# Editing a minibinder against an Enterococcus faecalis leucine-rich repeat protein

A phenylalanine, following a tyrosine and a proline in one loop, is the landmark of this site on a leucine-rich repeat domain-containing protein from Enterococcus faecalis. All structures and binding effects here are computed predictions, not experimental findings.

Target: MIGSISFPDAINGKPITHIGNKSGVYPFRLAKLDGHLRLPNKLQYVGYDSFLSCIFEGELKLPSTLTYIDNRAFRDSKFIKSIEFPNALEYVGTDSFMYSKFSGNLIINNSLKEIGNRAFYSSEFEKVINNRKDLMIQSQSIRLEDNTYYTL

Starting binder, 66 residues: MDLEKVLTKGKKNKNGVRIYETEDGRFVFAIPKEKDDTVTLYLPAVSEDVDKELDELVKIFKEENK

This is the structural model for those sequences.
């Protein structure tokens, strides 16, 4: 498959709520995906390493039901436009967006409960719109379009 | 990769798990969670022994669901 990764919303009428992965497996590492990532519309969980090193020419749209992004899920990934954390999102794991690059903004939701260690380390965004300034984001982790670093 | 097309073509069922093969010869496993009528999808992986990998994934799935 070249271009896009598109998941159906359901299998035999049962919604896909979890994208799991097996330890030591990097399903799309080094894949050139010049299209879009379309996630199931009732997805609740993205497993560790699921989209590690994925380079898309599209927007990452997180479903409104998503509660949990596990460790390294989008490490070293690239997307265009902004990413908005949905209101149901409670946890982003360790290294989850480490080395990631988005051409738009990072928009952090009001309901986020935990930001894992190094979640945004060495990442790039246009701007950060952070509704949870009480949660720690390491200084000098996020480079902005003006070549400054995001600070609380 | 159009997983919607892959997941409509899958034929094999074993132990309640649906097993699908991608065009590049990898396997995707769909494990239903009967308790809440949902599916956990395990992403494409190369497997030399699909039956053994299925057994391992079922164990991981059961641990993750209690």
């Amino acid at each position: 498959m070249i271009g896009s990764i598109s998941f159906p919303d359901a299998i035999n009428g049962k919604p896909i709520t979890h994208i799991g992965n097996k330890s030591g497996v990097y399903p799309f590492r080094l894949a050139k995906l010049d299209g879009h990532l379309r996630l199931p519309n009732k997805l609740q969980y993205v497993g560790y390493d699921s989209f590690l090193s994925c380079i898309f020419e599209g927007e990452l749209k997180l479903p409104s039901t998503l509660t949990y992004i596990d460790n390294r899920a989008f490490r070293d990934s690239k997307f265009i436009k902004s990413i908005e954390f949905p209101n149901a999102l409670e946890y982003v794991g360790t290294d989850s967006f480490m080395y990631s690059k988005f051409s738009g903004n990072l928009i952090i939701n009001n309901s986020l409960k935990e930001i894992g260690n190094r979640a945004f380390y060495s990442s790039e965004f246009e701007k950060v719109i952070n509704n949870r300034k009480d949660l720690m984001i390491q200084s000098q982790s996020i480079r902005l379009e003006d070549n400054t670093y995001y600070t609380l | 990769m159009d997983l919607e097309k892959v997941l409509t073509k899958g034929k094999k069922n074993k132990n309640g798990v649906r097993i699908y093969e991608t065009e590049d010869g990898r396997f995707v496993f769909a494990i239903p969670k009967e308790k809440d009528d949902t599916v956990t999808l395990y992403l494409p992986a190369v497997s030399e022994d699909v039956d053994k990998e299925l057994d391992e994934l079922v164990k991981i799935f059961k641990e993750e669901n209690k």

That phenylalanine is target Phe28. In the starting model, the binder's fourth strand hydrogen-bonds to the target backbone between Pro15 and Gly20, while its first helix lies against target Phe7, Pro8 and Ile11. Each mutant is built on the current lead and compared with it, beginning with this design.

## T40Y and Y42F

On the fourth strand, binder Thr40 contacts target His18, and binder Tyr42 lies over target Gly20 and Asn21. The mutant ranks far lower, with no reliable placement on the target. Added bulk at 40 or the missing hydroxyl at 42 could be responsible.

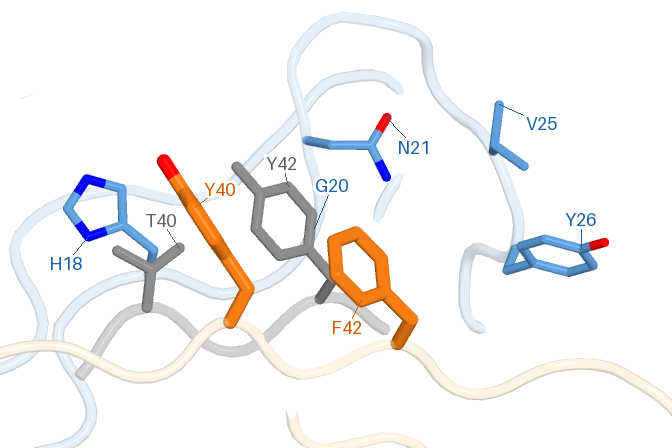
T40Y and Y42F near target His18, Gly20 and Asn21, with old side chains gray, new ones orange and target residues blue. The close-ups each come from a single predicted structure, whose polar contacts are dashed; the description keeps to bonds found in a majority of the models.

## D37E and L41P

Binder Asp37, in a loop, forms a salt bridge with target Lys14. Binder Leu41 touches target Phe7 and Ile16 and pairs its backbone with His18 and Gly20. The ranking falls steeply, and the binding mode becomes uncertain. Proline lacks the amide hydrogen used in strand pairing, making it the likelier culprit, though neither edit is tested alone.

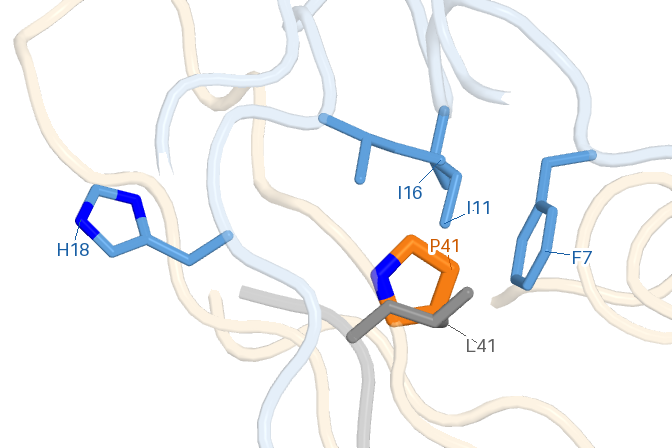
L41P laid onto the earlier pose, near target Phe7, Ile16 and His18.

## D37Y and T40N

These edits replace the binder's partners for target Lys14 and His18. The pair ranks much lower and yields no trustworthy complex. Tyrosine cannot form the salt bridge and asparagine favors strands less than threonine does, so either may contribute.

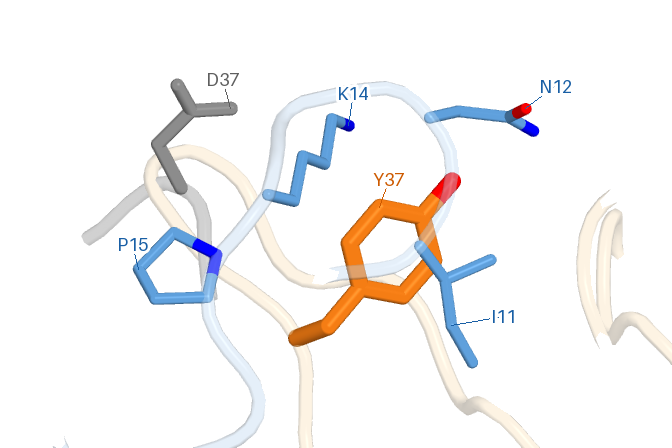
D37Y laid onto the earlier pose, near target Asn12 and Lys14.

## L41F and L43F

Both binder leucines touch target Phe7, and Leu43 also reaches Ile19, Pro27, Phe28 and Ser50. With phenylalanines, the design ranks far lower and has no dependable pose. One or both rings may be too large for this hydrophobic surface.

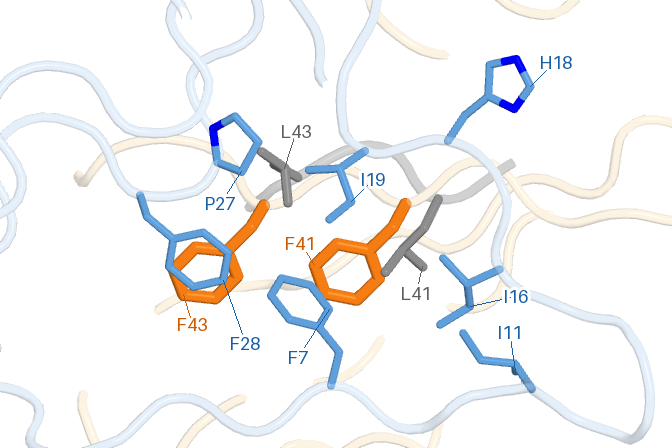
L41F and L43F beside target Phe7, Ile16, Pro27 and Phe28.

## D2Y and Y42Q

Binder Asp2 only grazes target Ser4 and Ser6, while binder Tyr42 covers target Gly20 and Asn21. A large drop in rank follows. The model cannot place this mutant convincingly, so contacts offer no explanation.

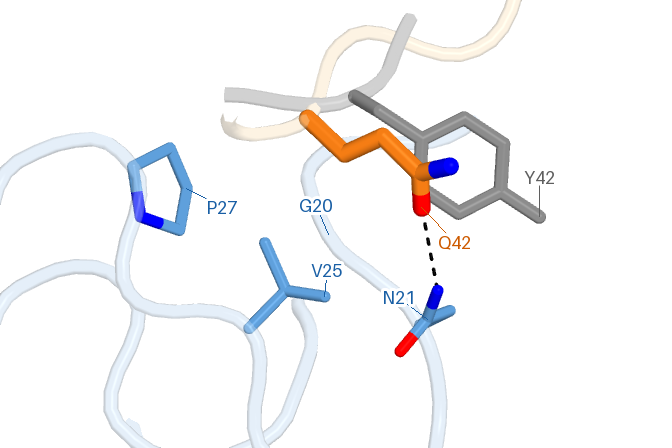
Y42Q near target Gly20, Asn21 and Val25.

## P44R and A45M

At the end of the fourth strand, binder Pro44 brushes target Val25, Pro27 and Phe28, and binder Ala45 brushes Val25. The mutant ranks higher and becomes the current lead.

Binder Arg44 hydrogen-bonds to target Tyr26 and the backbone of Gly24 and Val25. Binder Met45 pairs its backbone with target Pro27 and rests on Phe28. Elsewhere, binder Pro32 and Glu34 gain target Ile11 and Asn12, while the Asp37 salt bridge disappears. Fuller engagement of the Phe28 loop probably explains the gain, which belongs to the pair.

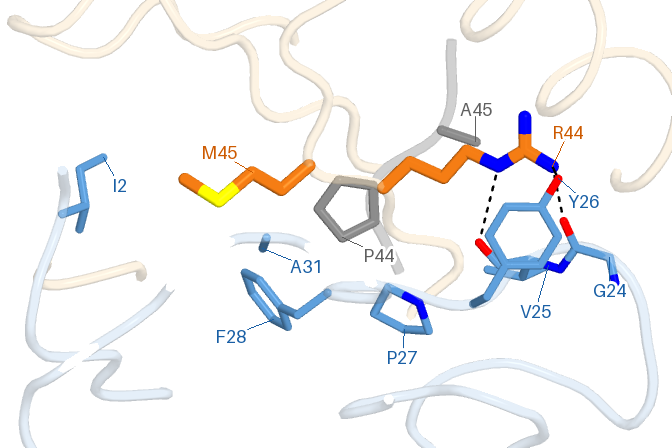
P44R and A45M along target Gly24, Val25, Tyr26, Pro27 and Phe28.

## K12I

Binder Lys12, on the first strand, has no persistent target contact. Its replacement ranks far lower. Isoleucine makes no steady contact either, yet binder Pro32, Glu34 and Asp36 lose contacts with target Ile11, Asn12 and Lys14. The effect seems indirect, perhaps through the binder's fold.

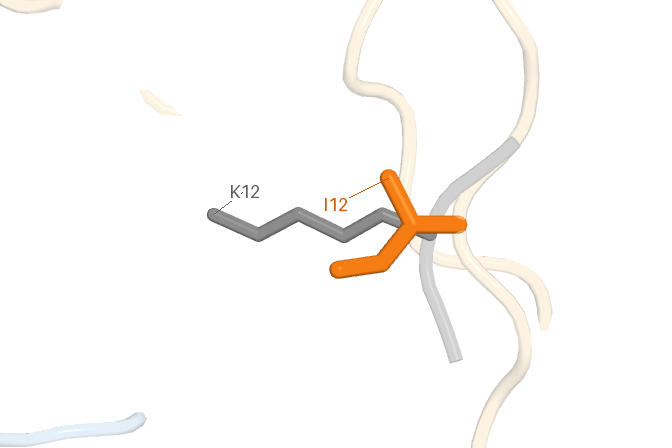
K12I with the old binder laid onto the new pose and no target residue close enough to draw.

## R26Q

Binder Arg26, on the third strand, hydrogen-bonds to the backbone of target Ala31. Glutamine ranks much lower. It touches target Met1 instead, and binder Pro32 and Glu34 lose their contacts, although the Asp37 salt bridge returns. The shorter, neutral side chain probably cannot reach Ala31.

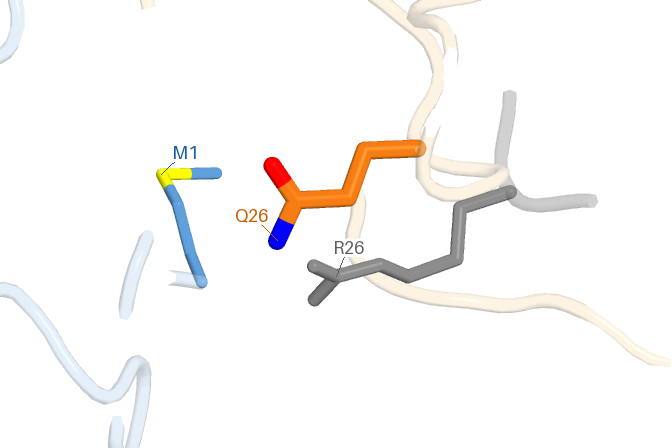
R26Q near target Met1, with the old binder laid onto the new pose.

## V28I

Binder Val28, also on the third strand, makes no lasting contact with the target. This mutant ranks higher and takes over as the current lead. Ile28 stays out of the interface too, but binder Arg26 gains a hydrogen bond to the backbone of target Ile2. The extra carbon may adjust the binder's internal packing and so position the arginine.

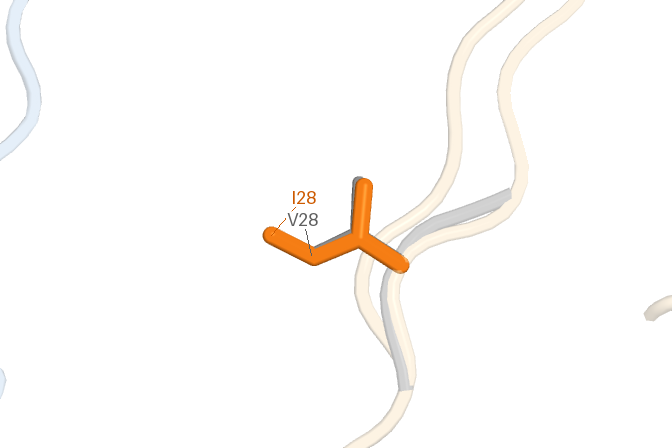
V28I, with no target residue close enough to draw.

## D24E and L43V

Binder Asp24, in a loop, rests against target Ile2, and binder Leu43 against target Pro27 and Phe28. The ranking is essentially unchanged, and the current lead stays. Val43 keeps both partners, while Glu24 only skims target Met1 and Ile2. Binder Met1 and Thr22 lose Ile2, and Arg26 trades its hydrogen bond there for side-chain contact. Both edits may be tolerated, or their effects may cancel.

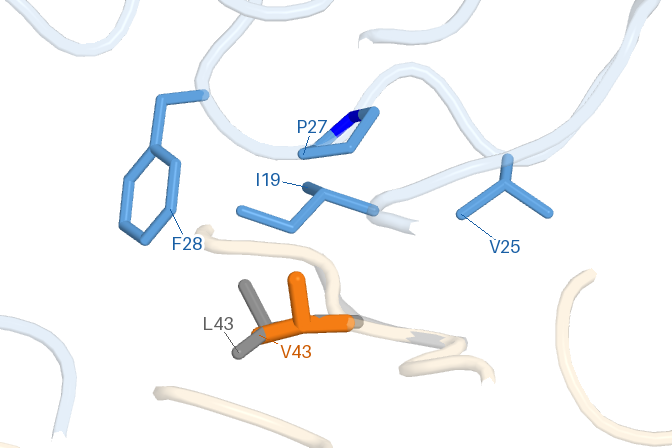
L43V beside target Pro27 and Phe28.

## E64Q

Binder Glu64, on the second helix, touches and hydrogen-bonds to target Asn21. The amide version ranks far lower. Gln64 hardly meets Asn21, and binder Arg26 and Arg44 lose hydrogen bonds to the target backbone. A carboxylate is the stronger acceptor and may help anchor this side of the complex.

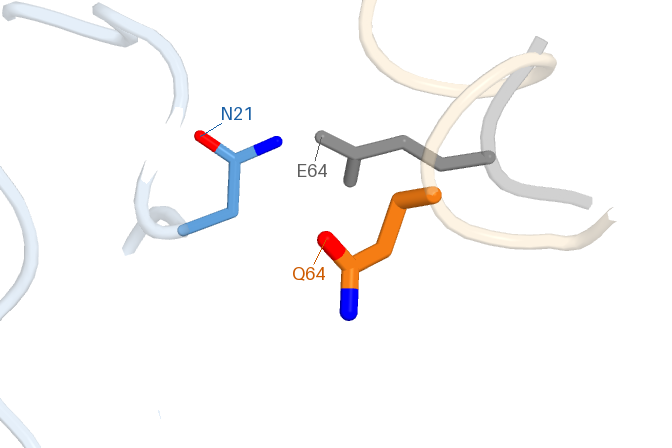
E64Q next to target Asn21.

## T40A and L41R

Binder Thr40 contacts target His18, while binder Leu41 sits among target Phe7, Ile16 and Ile19 and pairs with the target backbone. The mutant lands far below the current lead, without a credible pose. Burying a charge among hydrophobic residues is probably costly, and alanine may also weaken the strand.

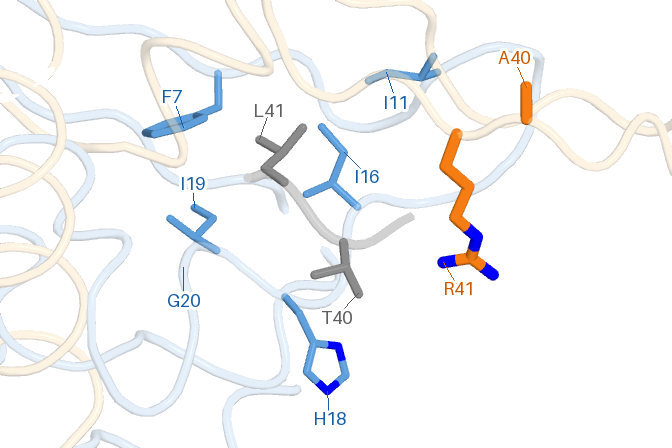
T40A and L41R laid onto the earlier pose, near target Phe7, Ile16, His18 and Ile19.

## T8K and R44G

Binder Thr8, on the first helix, touches target Ile11. Binder Arg44 lies on target Tyr26 and bonds to the backbone of Gly24 and Val25. Together the edits rank much lower. Neither new residue holds a steady contact, the binder shifts, and its Arg26 loses target Ile2 and Ala31. Removing the Arg44 side chain is a plausible cause, but Lys8 may share the blame.

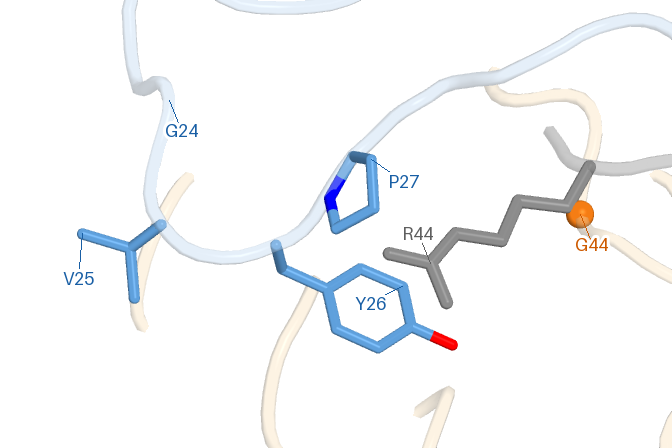
R44G beside target Gly24, Val25 and Tyr26.

## L3T

Binder Leu3, on the first helix, nestles against target Ile5, Ser6 and Phe7 and shares a backbone hydrogen bond with Ser6. Threonine sends the ranking sharply lower. It still bonds to the Ser6 backbone but loses the packing, and binder Arg26 again lets go of target Ile2 and Ala31. This patch appears to need a larger nonpolar side chain.

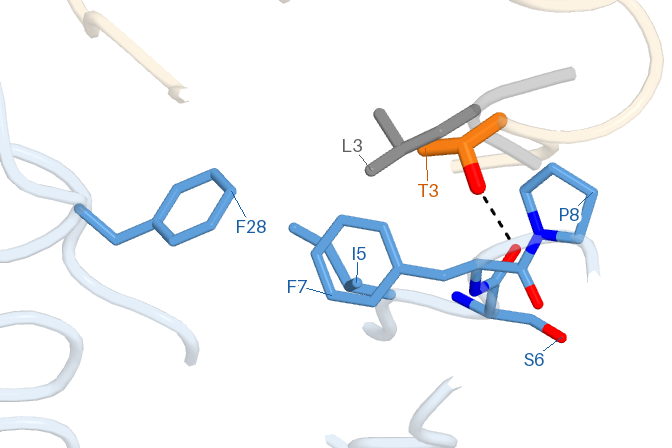
L3T near target Ile5, Ser6 and Phe7.

## L43I

Binder Leu43 contacts target Pro27 and Phe28. Its isomer ranks higher and becomes the current lead. Ile43 touches the same residues, so the contacts do not explain the gain. Beta-branching may steady the strand while retaining leucine's bulk. Valine, branched but smaller, brought no gain when paired with D24E.

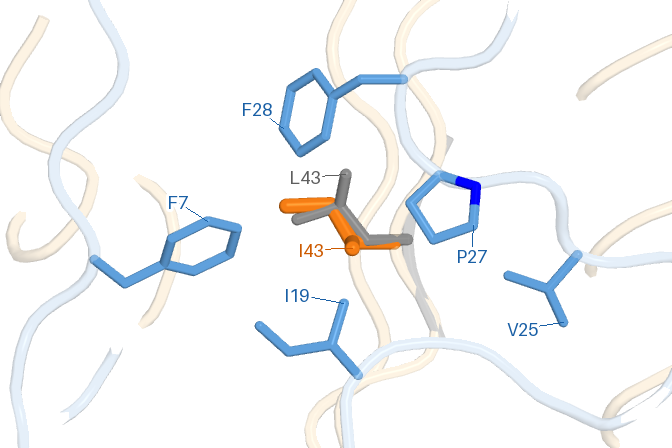
L43I against target Pro27 and Phe28.

## I43L and R44P

Binder Ile43 touches target Pro27 and Phe28, and binder Arg44 bonds to the backbone of target Gly24 and Val25. Restoring the starting residues ranks far lower. Leu43 keeps only Phe28, and Pro44 merely skims Pro27. Since swapping leucine for isoleucine alone made a smaller difference, losing the arginine probably adds to the drop.

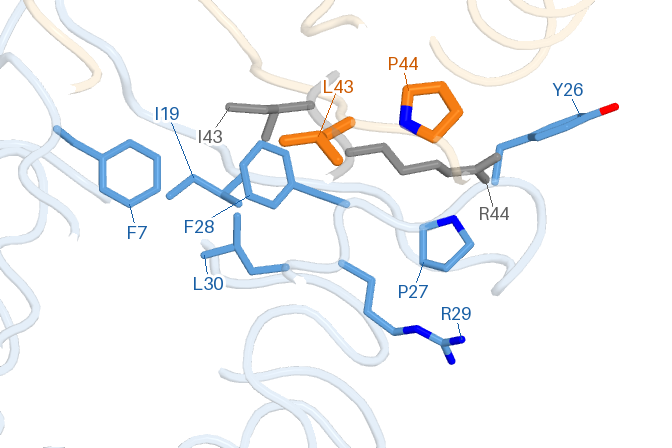
I43L and R44P near target Tyr26, Pro27 and Phe28.

## The resulting design

The best design carries V28I, L43I, P44R and A45M. It ranks far higher than the start, and its interface is predicted with confidence.

Final binder: MDLEKVLTKGKKNKNGVRIYETEDGRFIFAIPKEKDDTVTLYIRMVSEDVDKELDELVKIFKEENK

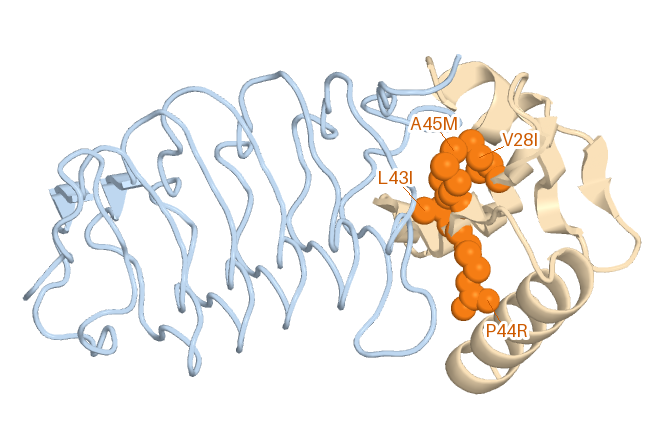
The whole final complex, with the target pale blue, the binder pale orange and side chains that differ from the start as orange spheres.

## What this target wants

The predictions favor a binder strand whose Val39 and Leu41 pair with the target backbone from Pro15 to Gly20, continuing along the Phe28 loop through Met45. They favor aliphatic side chains at the hydrophobic patches: binder Leu3 and Leu41 against target Phe7, Ile43 against Pro27 and Phe28, and Met45 on Phe28.

Around these, the preferred polar groups are binder Arg26, bonding to the backbone of target Ile2 and Ala31, Arg44, bonding to that of Gly24 and Val25, and Glu64, meeting target Asn21. Binder Lys12 and Ile28 are favored despite making no steady target contact.

The predictions argue against threonine at binder position 3, isoleucine at 12, and glutamine at 26 or 64. On the weaker evidence of paired edits, they also disfavor proline or arginine at 41, aromatic rings at 41 and 43, glycine or proline at 44, and replacing Thr40 or Tyr42. The Asp37 salt bridge to target Lys14 looks dispensable, as it returns in several lower-ranked mutants and the final model pairs that lysine with binder Glu34.